The binder covers a surface of a DUF3024 family protein from Comamonadaceae that is made up of a short helical stretch, neighbouring strands and loops, and the end of the chain. Each effect on binding reported here comes from a calculation on computed structures, not from an experiment.

Target: MAFSEFEVRRIIKVVAGFVEKRRPPAYVRDQLDLMFSIEGQSVLLRQKRRLMDGEVIERPFAKATWVKTQQVWKLYWQRADLKWHSYEPAAAVSTIEAFCDVVDKDLYRCFWG

Starting nanobody: QVQLVESGGGLVQPGGSLRLSCAASGITGIVLFMGWYRQAPGKQRELVARSPPEGNTEYADSVKGRFTISRDNDKSTVYLQMNSLKPEDTAVYYCNIIEVGRRGISYRESWGQGTQVTVSS

This is the structural model for those sequences.
């Protein structure tokens, strides 16, 4: 992981707080849950879902990638083609809190549908 | 946009029966859970019965053997058959649905307005 230990702890605090706010009730979580991961310079928001055949899938739906030279988080969303696309309404934000806010508001219904 | 309308509440004597209905409209996603909750004056809302998408229904210990939840998927309606009613069952009963969006990313929790059940001699 490319972030410092301090940076990782701060990112986790912010993103975990957001995830906990948006998570479904505990009794639902076997069927549908929200989580995140940090992968390299990227924070991914992920959904777990149990399909009707019992298969459990886990899919990222939002990503923020830190670009050190520009000092910004570049934002991406996953379209139906399962590829990452730049989130053009707010292609970059300066803070991880702003990433969470953009996803939370979802003004163009790209993240939550 | 989802609307849940409860009916079937009322005044009944101890030992009596009532059947609550909850008609859902405006569902655009996949229904994961349907359930009944109740809230007595001065108390917190509590689970009565919850029907998962598959598997066993969960009942509160206080109603096991007396209450039965059921679903009519064709009518998007959930029922609560309440037998052997006791004064302790007096509460406002609320219908609840958890659905996941068509694309499966978000969930929505919807509540009805409630229907009053009063068990009194």
């Amino acid at each position: 992981m490319a972030f410092s230990e301090f940076e990782v702890r701060r990112i986790i605090k912010v993103v975990a707080g957001f995830v906990e706010k948006r998570r479904p009730p505990a009794y639902v979580r076997d069927q549908l849950d929200l989580m995140f991961s940090i992968e390299g310079q990227s924070v991914l928001l992920r959904q777990k879902r149990r399909l009707m055949d019992g298969e459990v899938i886990e899919r990222p739906f939002a990503k923020a990638t830190w670009v050190k030279t520009q000092q910004v988080w570049k934002l991406y969303w996953q379209r139906a083609d399962l590829k990452w696309h730049s989130y053009e309404p707010a292609a970059a934000v300066s803070t991880i809190e702003a990433f969470c806010d953009v996803v939370d508001k979802d003004l163009y219904r790209c993240f939550w549908g | 946009q989802v609307q849940l309308v409860e009916s079937g509440g009322g005044l009944v004597q101890p030992g009596g029966s009532l059947r609550l209905s909850c008609a859902a409209s405006g569902i655009t996603g996949i229904v994961l859970f349907m359930g009944w909750y109740r809230q007595a004056p001065g108390k917190q809302r509590e689970l009565v019965a919850r029907s998962p998408p598959e598997g066993n229904t969960e009942y509160a210990d206080s109603v096991k053997g007396r209450f039965t939840i059921s679903r009519d998927n064709d009518k998007s309606t959930v029922y609560l058959q309440m037998n052997s009613l006791k004064p302790e069952d007096t509460a406002v009963y609320y219908c609840n649905i958890i659905e996941v969006g068509r694309r499966g990313i978000s969930y929505r929790e919807s509540w009805g307005q409630g229907t009053q059940v009063t068990v009194s001699s």

Numbering is sequential along each chain and follows no antibody scheme. All substitutions are in the binder, and each variant is made from and compared with the working design, the best one so far.

## Variant 1: R50Y and R103K

R50 in CDR2 rests against target Y27, while R103 in CDR3 only grazes target R49, C110, W112 and G113. The computed outcome of R50Y with R103K is strongly negative for binding. No reliable complex emerges, and the loss cannot be assigned to either substitution.

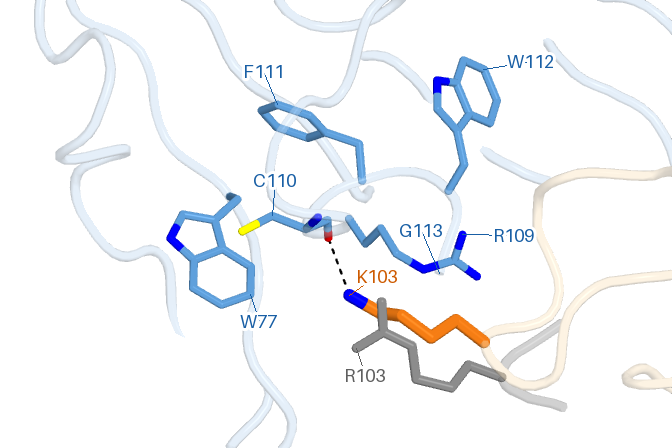
R103K near target R109, C110, W112 and G113, with the old side chain gray, the new one orange and target residues blue. Here and below, any dashes link polar atoms that lie close in one sampled model; the text follows the consensus of the predictions, so the two can differ.

## Variant 2: G104L and Y107K

In CDR3, the G104 backbone hydrogen-bonds to target Q47. Y107 lies against target R23, P24, P25 and L32 and hydrogen-bonds to the R23 backbone. The G104L/Y107K variant loses much of its predicted affinity. Its placement is uncertain; lost glycine flexibility, a lost aromatic ring or both could be responsible.

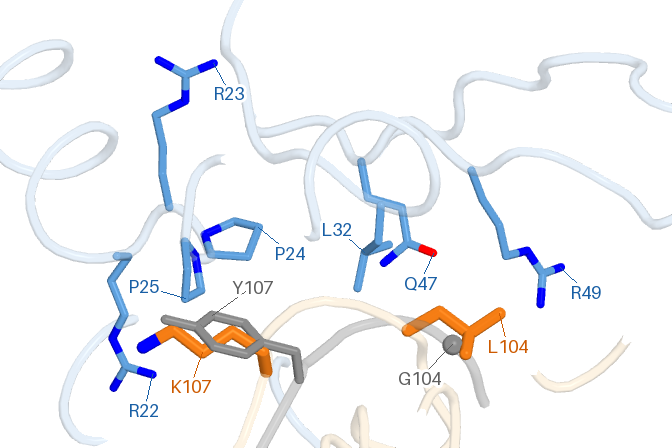
G104L and Y107K with target R22 to P25, L32, Q47 and R49.

## Variant 3: E54G

E54 in CDR2 has no persistent contact with the target. From what the model says, E54G likely enhances binding. G54 makes no steady contact either, but the binder's R103 backbone gains a hydrogen bond to target R59. Any benefit is presumably indirect, perhaps from a freer turn or the removal of a charge. E54G enters the working design.

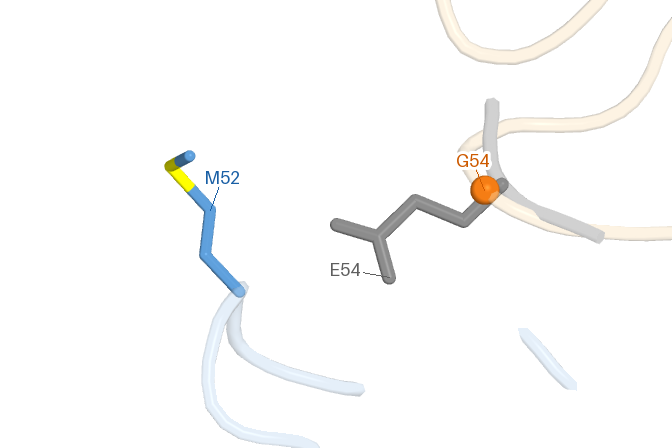
E54G with target M52.

## Variant 4: Y107W

In the working design, Y107 leans on target P24 and P25. Per the model, Y107W probably leaves affinity about the same. Tryptophan also reaches target R23 and L32 and hydrogen-bonds to the R22 backbone, while binder I105 stops packing against target Q47. These changes may offset each other, and tyrosine stays.

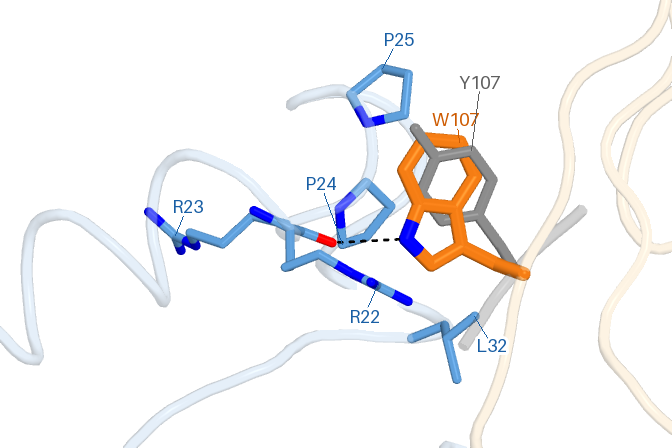
Y107W with target R22 to P25 and L32.

## Variant 5: S106R

S106 in CDR3 sits against target W112. In silico, the S106R variant's affinity declines. Arginine keeps that contact and adds a main-chain hydrogen bond to W112, but it brings positive charge close to target R109, and binder L32 parts from target L32. Repulsion plausibly contributes to the loss.

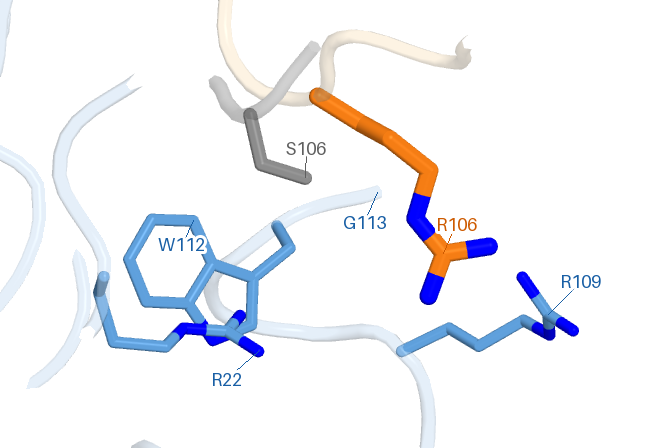
S106R with target R22, R109, W112 and G113.

## Variant 6: R50I and Y107K

Binder R50 contacts target Y27, and Y107 contacts target P24 and P25. Together, R50I and Y107K are expected to lower affinity sharply. The model finds no dependable binding arrangement. Both substitutions remove a flat group that can lie against a ring, but their effects are not separated.

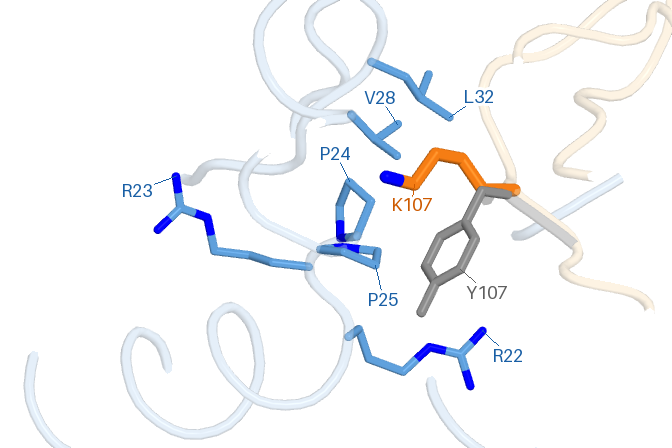
Y107K, laid onto the earlier design's pose, with target R22 to P25, V28 and L32.

## Variant 7: P53N

P53 in CDR2 packs against target Q31. The computed effect of P53N is strongly negative for binding. Asparagine touches target M52 instead, and the binder's G54 backbone hydrogen-bonds to Q31. The new bond apparently cannot replace proline, which may hold the loop in shape.

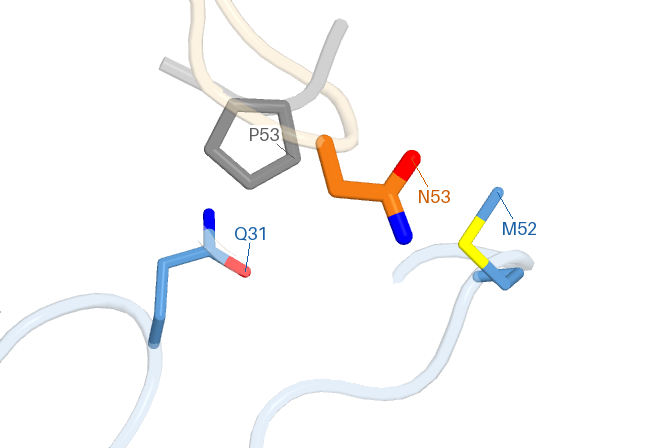
P53N with target Q31 and M52.

## Variant 8: L32Y and Y107Q

Binder L32 in CDR1 meets target L32, and Y107 rests on target P24 and P25. The L32Y/Y107Q variant is predicted to lose a great deal of affinity. No trustworthy pose results. Crowding at binder position 32 and the missing ring at 107 are both possible causes.

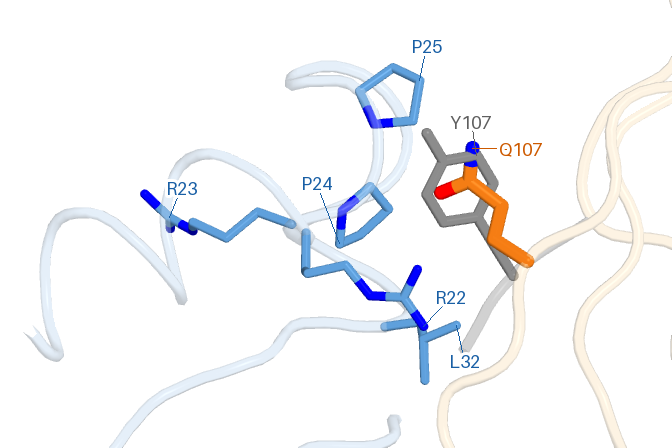
Y107Q with target R22 to P25 and L32.

## Variant 9: P53S and I105W

P53 touches target Q31. I105 in CDR3 lies against target Q47, R59, F61 and W112, with backbone hydrogen bonds to Q47 and W112. The model suggests that P53S with I105W greatly diminishes binding. The complex is too uncertain to interpret, though losing P53 is already costly in variant 7, and tryptophan may be too bulky at 105.

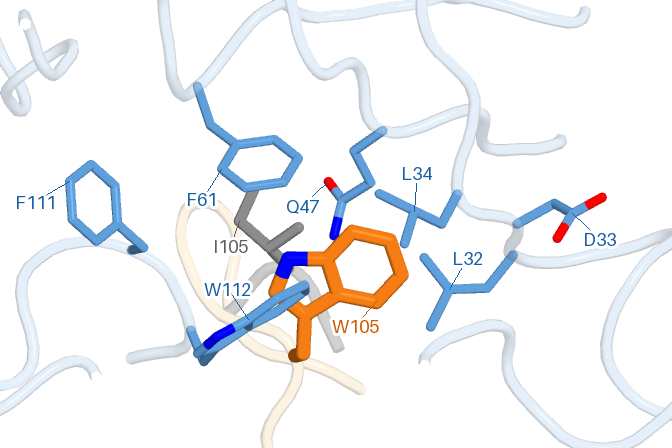
I105W with target L32, L34, Q47, F61 and W112.

## Variant 10: F33I and Y107W

F33 in CDR1 covers target Y27, V28 and Q31, while Y107 meets target P24 and P25. Per the model, F33I with Y107W probably lowers affinity. I33 loses Q31, and W107 repeats its contacts from variant 4. Binder L32 picks up target Q31, P53 reaches target M52 and S106 hydrogen-bonds to the target W112 backbone, while I105 loses packing against target Q47. Since Y107W alone is about neutral, F33I is the likelier cause.

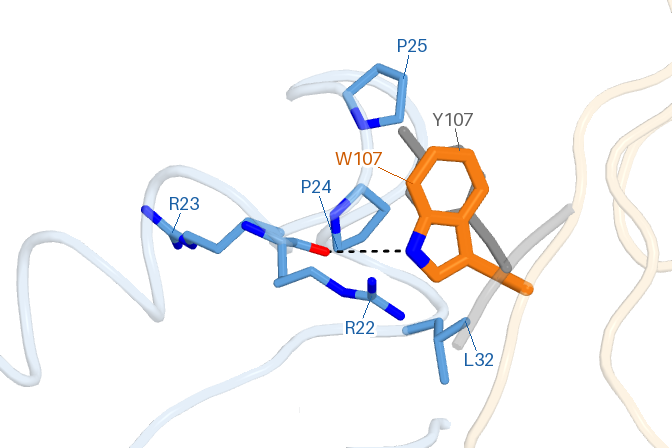
Y107W with target R22 to P25 and L32.

## Variant 11: Y107K

Y107, which lies on target P24 and P25, now changes alone. In silico, the Y107K variant's affinity falls far below that of the working design. No credible complex forms, so this substitution could by itself account for variants 2 and 6. The prolines probably favor an aromatic face, and lysine would also put positive charge near target R22 and R23.

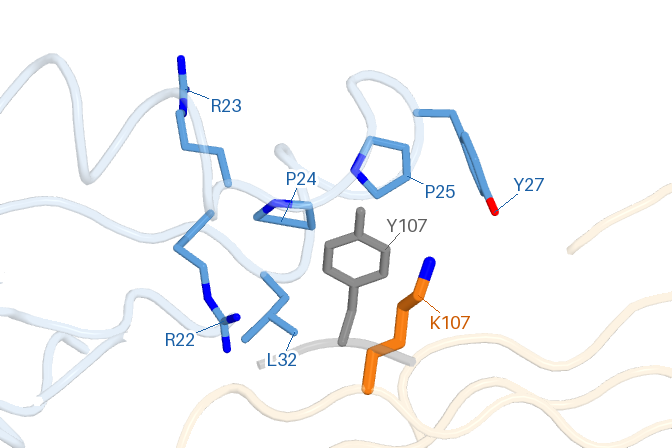
Y107K with target R22 to P25, Y27 and L32.

## Variant 12: G101I and S106G

In CDR3, the G101 backbone hydrogen-bonds to target R49, and S106 contacts target W112. G101I with S106G is expected to lower affinity. I101 touches target G113 and loses the R49 bond, while G106 retains only a main-chain bond to W112. Binder R103 and G104 lose their bonds to target R59 and Q47, although I105 gains one to target F111 and Y107 reaches target L32. The loop seems to resettle less favorably, through either substitution or both.

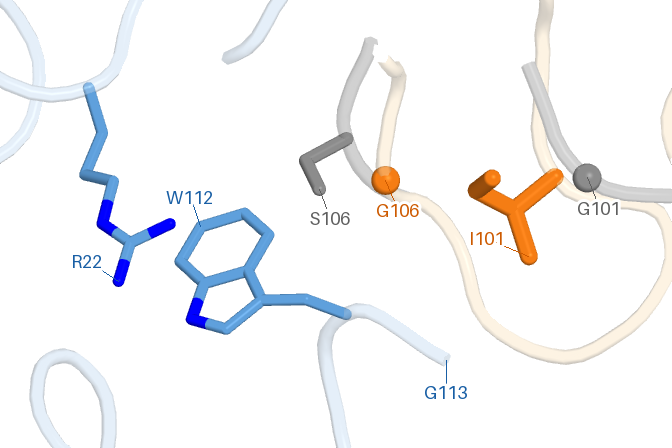
G101I and S106G with target R22, W112 and G113.

## Variant 13: F33I

F33, which spans target Y27, V28 and Q31, is here replaced alone. Computed against the working design, F33I is strongly negative for binding. Isoleucine keeps V28 and Q31 but loses Y27. Binder L32 shifts from target L32 to Q31, P52 also meets Q31, and P53 reaches target M52. Here and in variant 10, isoleucine covers only part of the patch, suggesting that the broad ring is needed.

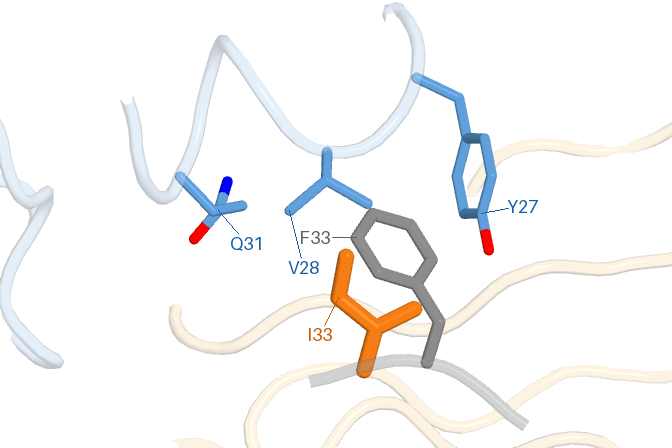
F33I with target Y27, V28 and Q31.

## Variant 14: I105P

I105 packs against target Q47, R59, F61 and W112, and its backbone bonds to Q47 and W112. The I105P variant gains predicted affinity. Proline gives up those bonds and the R59 contact but nestles among target L34, Q47, F61 and W112. Binder G104 loses its bond to Q47, the R103 backbone gains bonds to target Q47 and R49, and binder L32 moves from target L32 to Q31. The compact ring may stiffen CDR3 while filling a largely nonpolar hollow. I105P joins the working design.

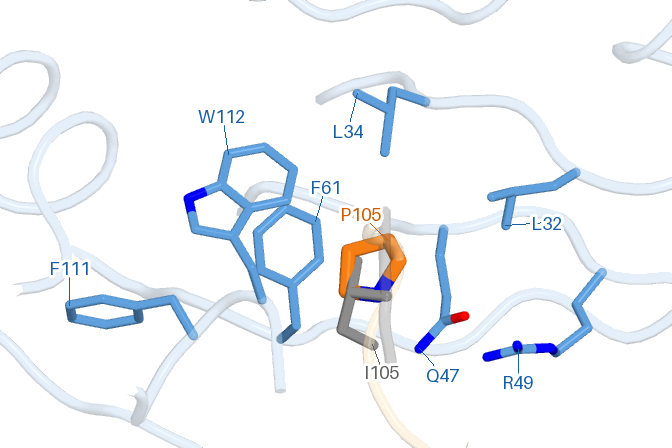
I105P with target L34, Q47, R49, F61 and W112.

## Variant 15: G101A and Y107W

The G101 backbone bonds to target R49, and Y107 rests on target P24 and P25. From what the model says, G101A with Y107W likely enhances binding. A101 keeps the R49 bond, and W107 adds target R23, L32 and a hydrogen bond to the R22 backbone. Binder G104 loses a main-chain bond to target G113. Alanine may steady the loop, or tryptophan may fit better alongside P105; neither is tested alone on this design. Both are carried forward.

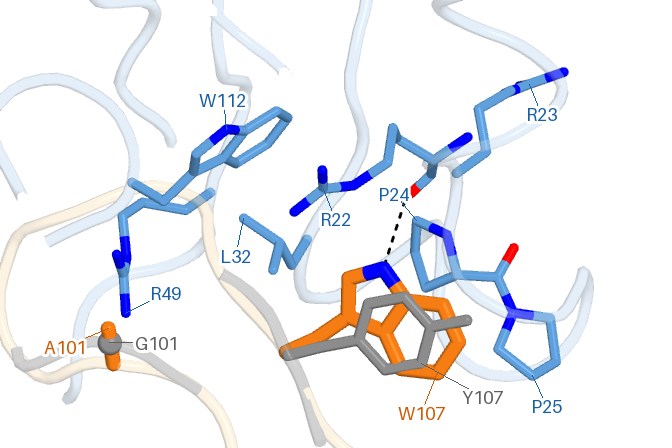
G101A and Y107W with target R22 to P25, L32, R49 and W112.

## Variant 16: P53I

P53 still sits against target Q31. Per the model, P53I probably lowers affinity. Isoleucine leaves Q31 and merely brushes target M52. Binder I98 loses target Y27, while binder L32 and V100 gain target L32 and R49, respectively. Nonpolar character alone seems insufficient, consistent with a role for proline's shape.

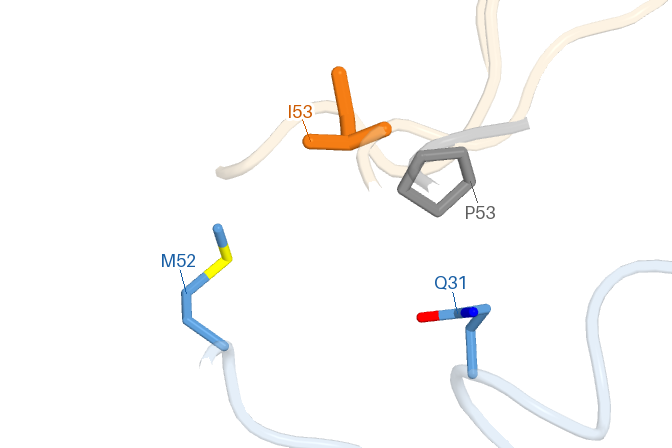
P53I with target Q31 and M52.

## Variant 17: P53I and G55R

P53 contacts target Q31, whereas G55 in CDR2 has no lasting target contact. In silico, the P53I/G55R variant's affinity declines. I53 makes no steady contact, and binder V100 gains target R49. R55 forms a salt bridge with target D30 but also approaches the target's positively charged R50. The salt bridge apparently does not make up for losing proline.

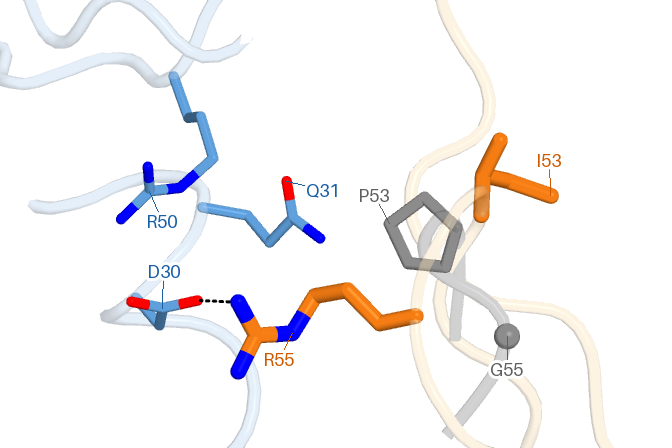
P53I and G55R with target D30, Q31 and R50.

## What the predictions favor

The best design is variant 15, which carries E54G, G101A, I105P and Y107W. Its modelled interface is confident, and its predicted binding is far better than that of the starting nanobody.

Final nanobody: QVQLVESGGGLVQPGGSLRLSCAASGITGIVLFMGWYRQAPGKQRELVARSPPGGNTEYADSVKGRFTISRDNDKSTVYLQMNSLKPEDTAVYYCNIIEVARRGPSWRESWGQGTQVTVSS

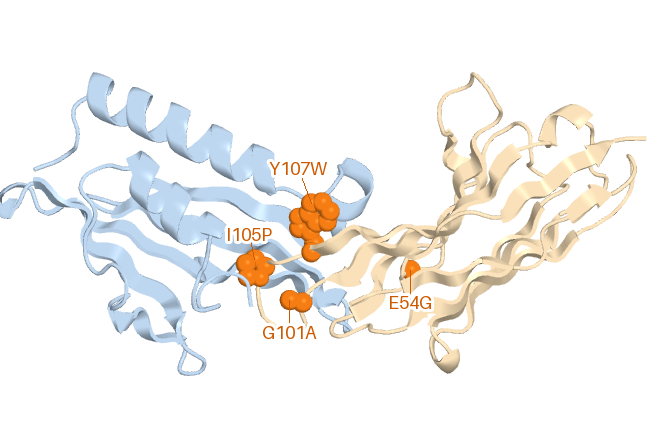
The final complex, with the target pale blue, the binder pale orange and side chains that differ from the start as orange spheres.

The predictions favor aromatic side chains at two binder positions: phenylalanine at 33, over target Y27, V28 and Q31, and tryptophan or tyrosine at 107, over target P24 and P25. They also favor proline at 53, against target Q31, and at 105, against target Q47, F61 and W112. Binder L32, R50, I98 and V100 complete the packing on target Y27, V28, Q31 and L32, though none is tested alone.

The CDR3 backbone at 101, 103 and 104 supplies hydrogen bonds to the target's Q47 and R49 region, and S106 both touches and bonds to target W112. The preferred design has small residues at 101, 104 and 106, and glycine at 54. The model argues against positive charge at 106 or 107, where target arginines are close, against isoleucine at 33, and against replacing P53, even when the change brings new contacts.